# Nanobody design against a Spirochaetota nucleotidyl transferase domain

A phenylalanine sits in a short loop between two helices of the target, with lysine and arginine residues nearby. The target is a polymerase nucleotidyl transferase domain-containing protein from Spirochaetota, possibly a single domain of it, and the binder is a nanobody. All structures and outcomes here come from computational prediction and assessment of the interface, not from measurement.

Target sequence: MDPAVSYFSTLLRKKLSSNLKEVMLFGSRAREDHHEGSDYDFLIILDRKNKDIIKLIREIEIDFLNKYDTVSASIIYDESEWEKRKTFPIGINILREGKKI

Starting nanobody: QVQLQESGGGLVQAGGSLRLSCAASAAFFSSLNFGWYRQAPGKERAAAAAAASDGSTNAADSVKGRFTISRDNAKNTVYLQMNSLKPEDTAVYYCAADSVYDPDAFYWGQGTQVTVSS

Residues are numbered sequentially along each chain, not by an antibody scheme. Each trial modifies the template, the best design so far, and is compared with it. The starting nanobody has no reliably predicted position on the target.

## Trial 1: D98S

D98S, in CDR3, is predicted to weaken binding. Serine removes a negative charge and shortens the side chain, but neither version docks convincingly, so no contact explains the loss. The template keeps D98.

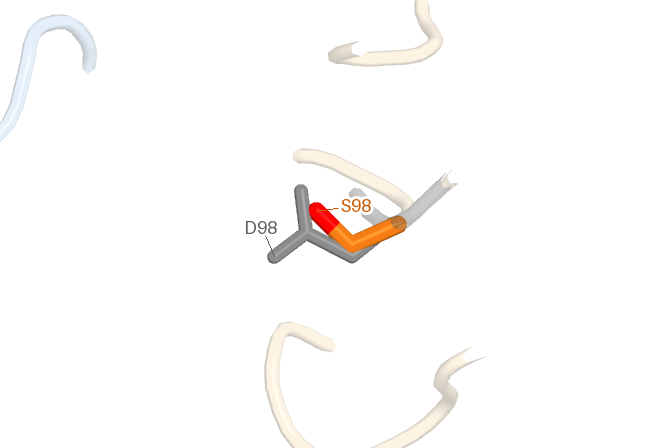
D98S with the old binder laid onto the new pose, old side chain gray and new orange; target residues, blue in the close-ups, are too distant to appear here. These views use one predicted model apiece and draw its polar contacts as dashes; the description keeps to bonds found in a majority of the models.

## Trial 2: F34W

Enlarging a CDR1 aromatic with F34W is expected to hurt. The complex is uncertain with either ring, which leaves the cause open, and F34 stays.

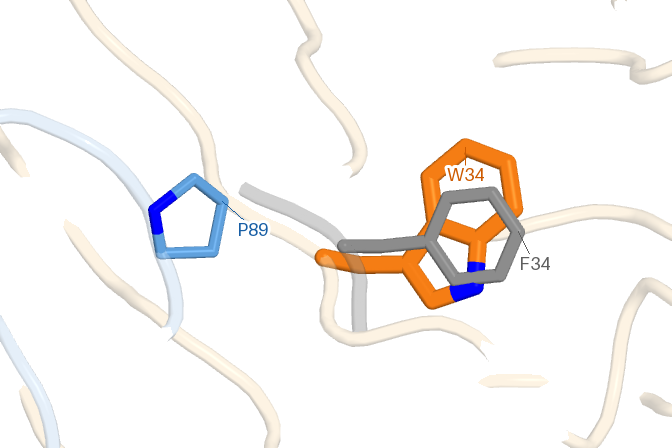
F34W beside target P89.

## Trial 3: V100I

V100I, in CDR3, leaves predicted binding about the same. The slightly larger hydrophobic side chain does not settle the nanobody into a dependable position, and the template retains valine.

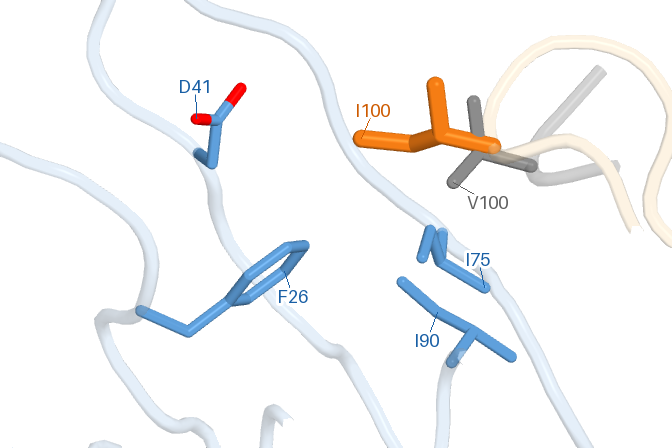
V100I with target F26, D41, I75 and I90.

## Trial 4: A52N

Predicted binding weakens with A52N in CDR2. A polar amide replaces a small nonpolar side chain, but there is no trustworthy interface before or after to show why that matters. The substitution is dropped.

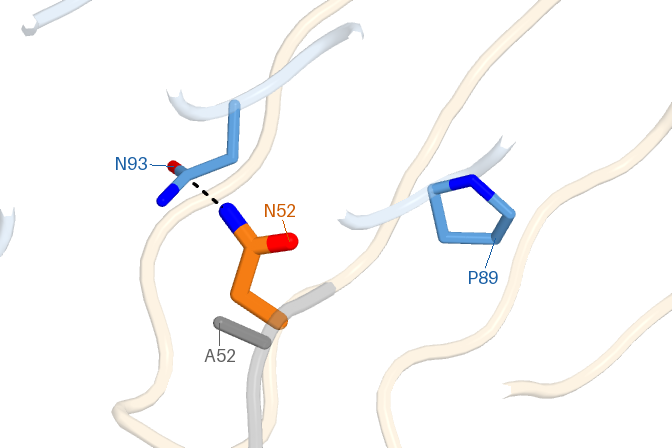
A52N near target P89 and N93.

## Trial 5: F34N/G35S/F106L

F34N/G35S/F106L is expected to hurt. It removes aromatic rings from CDR1 and CDR3 and replaces a flexible CDR1 glycine. Placement remains uncertain, and no single substitution can be blamed. None is kept.

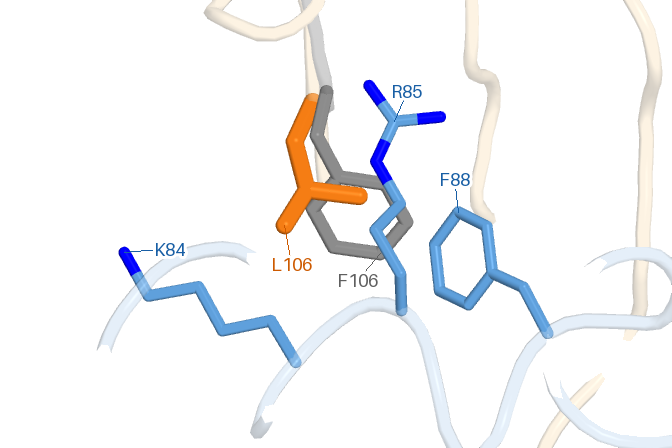
F106L with target K84, R85 and F88, the old binder laid onto the new pose.

## Trial 6: D98Q

D98Q is predicted to weaken binding. Glutamine gives this CDR3 position more reach but no charge, and the nanobody still lacks a credible docking arrangement that could explain the result. The template is unchanged.

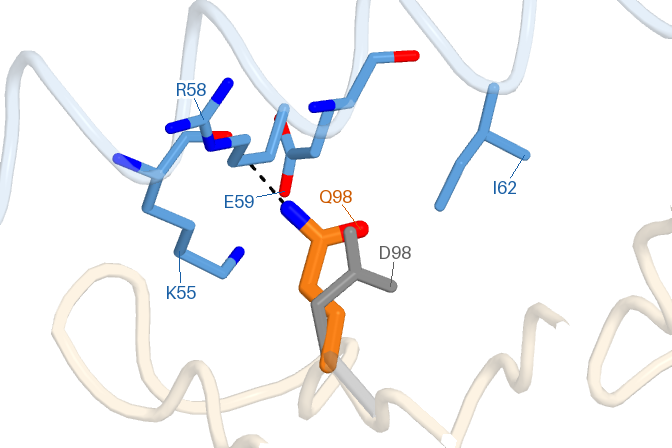
D98Q with target K55, R58, E59 and I62, the old binder laid onto the new pose.

## Trial 7: D98E

D98E is predicted to strengthen binding and enters the template. The nanobody now takes a well-defined position. Its E98 forms a salt bridge with target R85, lies against target F88, P89 and I90, and hydrogen-bonds to the backbone of I90.

Glutamate keeps the charge of aspartate and extends it by one methylene. Since glutamine has similar reach and serine is short and neutral, and both fare worse than aspartate, the likely requirement is length and negative charge together.

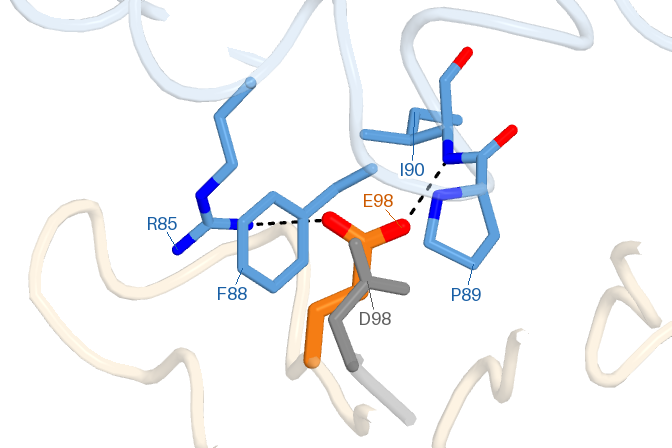
D98E among target R85, F88, P89 and I90.

## Trial 8: F106G

F106G, in CDR3, is expected to hurt badly. In the template, binder F106 rests against target F88; with glycine, the whole complex becomes uncertain. Losing that nonpolar contact is a plausible cause, and extra loop flexibility may add to it. F106 stays.

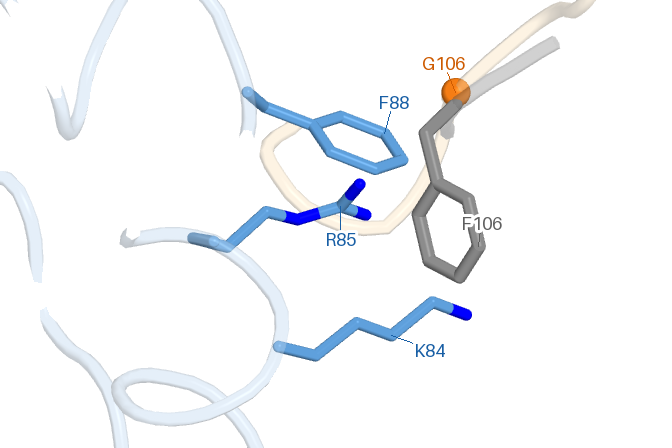
F106G facing target K84, R85 and F88.

## Trial 9: S99D

A large gain in predicted binding follows S99D, which is carried forward. Both serine and aspartate at this CDR3 position hydrogen-bond to target R85 through their backbone, so direct contacts do not explain the gain. The added negative charge might complement the basic surface around target K84 and R85, or help shape the loop.

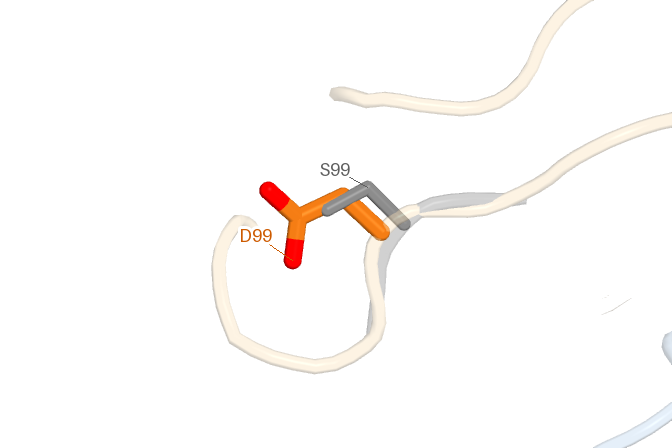
S99D, with no target residue near enough to draw.

## Trial 10: E98K

E98K is predicted to weaken binding sharply and is not kept. The glutamate's salt bridge to target R85 and hydrogen bond to target I90 give way to a complex with no reliable arrangement. Lysine would bring positive charge toward the arginine, which supports the inference that this position needs an acid as well as reach.

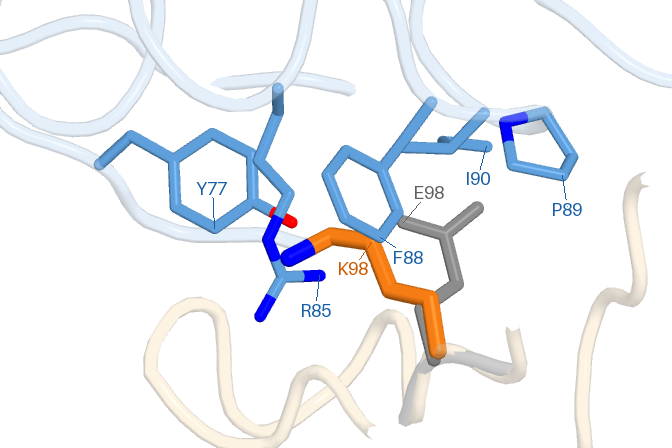
E98K laid onto the earlier design's pose, with target Y77, R85, F88, P89 and I90.

## Trial 11: S56Y/N58L/D104F

Together, S56Y/N58L/D104F are expected to hurt greatly, so the template stands. In its CDR2, S56 only grazes target R31 and N93, while N58 hydrogen-bonds to target N93 and R96 and leans on the latter. In CDR3, D104 makes marginal contact with target R85.

The variant no longer docks with confidence. Lost hydrogen bonds, added bulk or the removal of an acid near target R85 could each contribute, and this trial cannot separate them.

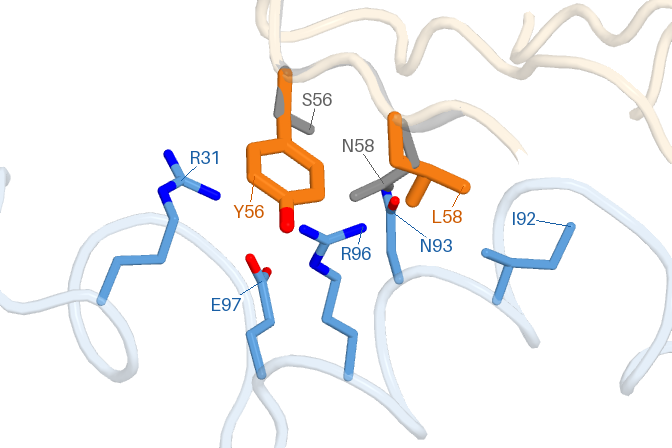
N58L and S56Y laid onto the earlier design's pose, with target R31, I92, N93, R96 and E97.

## Trial 12: F106Y

F106Y is expected to help and joins the template. Tyrosine preserves the contact with target F88 and also lies against target R85. Elsewhere, binder D54 loses its salt bridge to target R31. Broader coverage of the central patch may outweigh that peripheral loss.

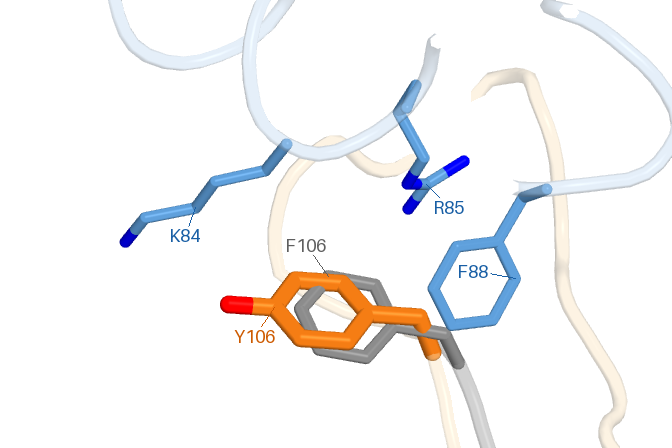
F106Y alongside target K84, R85 and F88.

## Trial 13: D99S

Restoring serine with D99S weakens predicted binding, and D99 remains. The backbone hydrogen bond to target R85 survives, although binder N58 no longer rests on target R96. The direction agrees with trial 9: aspartate is favored in both templates, probably through electrostatics or loop conformation, since its own contact is the same as serine's.

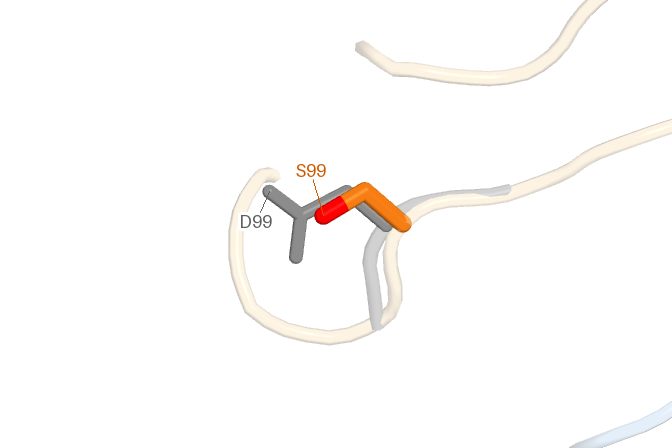
D99S, with no target residue within drawing distance.

## Trial 14: Y101H

Y101H, in CDR3, is predicted to weaken binding substantially. Tyrosine sits against target strand residues S74 and I75, whereas histidine only brushes them. Binder P103 also loses contact with target Y77. The smaller, more polar ring appears to cover the strand poorly and may let the neighboring loop shift. The template keeps Y101.

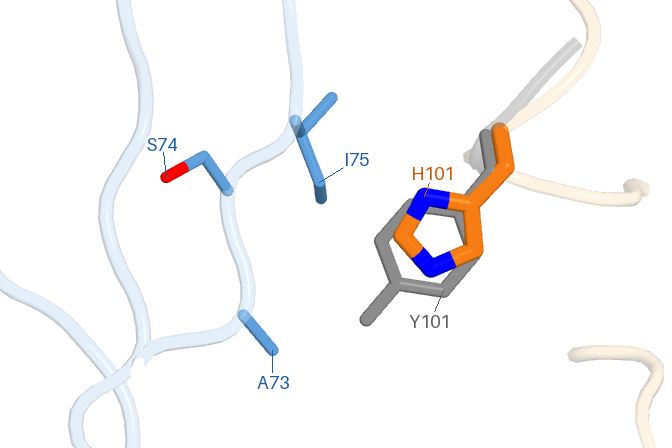
Y101H beside target A73, S74 and I75.

## Trial 15: A52L/P103A/Y106L

Predicted binding strengthens with A52L/P103A/Y106L, and all three are carried forward. In CDR2, L52 reaches target N93, where alanine has no consistent contact. In CDR3, A103 preserves proline's contacts with target Y77 and E81 and its backbone hydrogen bond to R85. Binder L106 still meets target R85 and F88 and adds K84, while binder N58 loses its close fit against target R96.

The leucines' added contacts offer a plausible explanation, but credit belongs to the set. L106 also occurs in the unfavorable combination of trial 5, so neither result establishes its individual effect.

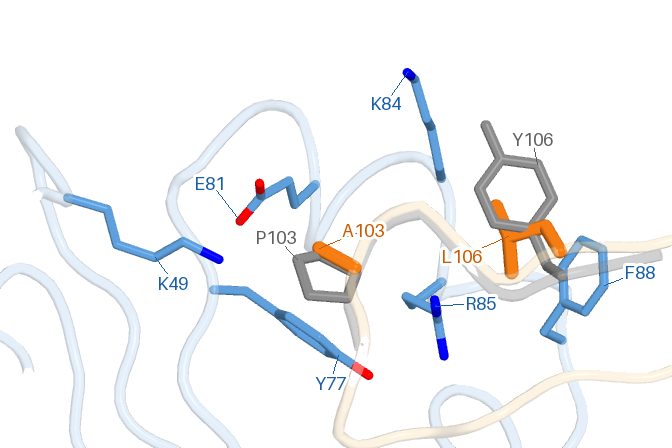
P103A and Y106L with target K49, Y77, E81, K84, R85 and F88.

## Trial 16: S30R

S30R is expected to make little difference and is not adopted. Neither serine nor arginine at this CDR1 position engages the target persistently, which probably explains the tolerance for extra size and charge.

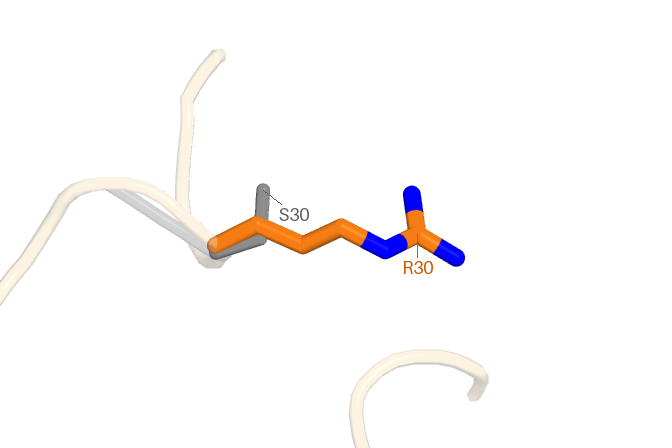
S30R, with no target residue close enough to show.

## Trial 17: N33I/A103E/L106I

N33I/A103E/L106I brings a steep drop in predicted binding and is discarded. In the template, CDR1 residue N33 touches target P89, binder A103 meets target Y77, E81 and R85, and binder L106 covers target K84, R85 and F88. The variant cannot be placed reliably. Its new glutamate could repel target E81, and the beta-branched isoleucines could fit poorly, but neither explanation is isolated.

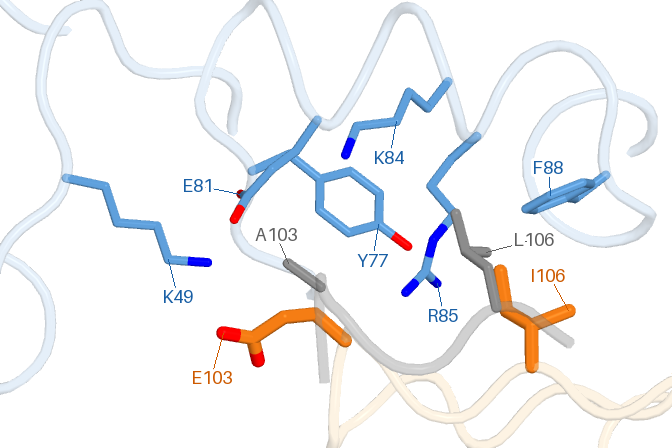
L106I and A103E laid onto the earlier design's pose, with target K49, Y77, E81, K84, R85 and F88.

## The resulting design and the target's preferences

The best design is the template from trial 15. It differs from the start by A52L/D98E/S99D/P103A/F106L, has a confidently modelled interface, and is predicted to bind far more strongly.

Final nanobody: QVQLQESGGGLVQAGGSLRLSCAASAAFFSSLNFGWYRQAPGKERAAAAAALSDGSTNAADSVKGRFTISRDNAKNTVYLQMNSLKPEDTAVYYCAAEDVYDADALYWGQGTQVTVSS

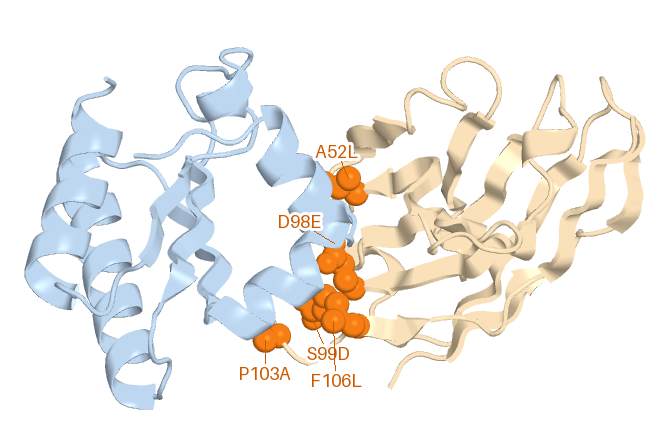
The whole final complex, with the target pale blue, the binder pale orange and side chains that differ from the start as orange spheres.

The predictions favor a CDR3 organized around target R85 and F88. Binder E98 supplies an acid long enough to pair with the arginine and reach the backbone of target I90. The backbones of binder D99, D102, A103 and A105 also hydrogen-bond to that arginine, and position 99 does better with aspartate than serine.

Around this polar center, they favor broad side-chain contact. Binder V100 and the large aromatic Y101 cover the target strand around I75. Position 106 suits a substantial hydrophobic or aromatic side chain against target F88: tyrosine improves on phenylalanine, and leucine serves in the best combination, alongside binder L52 and A103. Binder N33 and A50 meet target P89, while framework residues Y37 and W108 engage target T87 and F88, respectively.

The predictions argue against a short, neutral or positive residue at binder position 98, histidine at 101 and glycine at 106. Evidence from combined substitutions also suggests caution with an acid at 103 and with bulky hydrophobic replacements across 56, 58 and 104. Binder K64 remains close to the like-charged target R96, a possible repulsion whose removal is untested.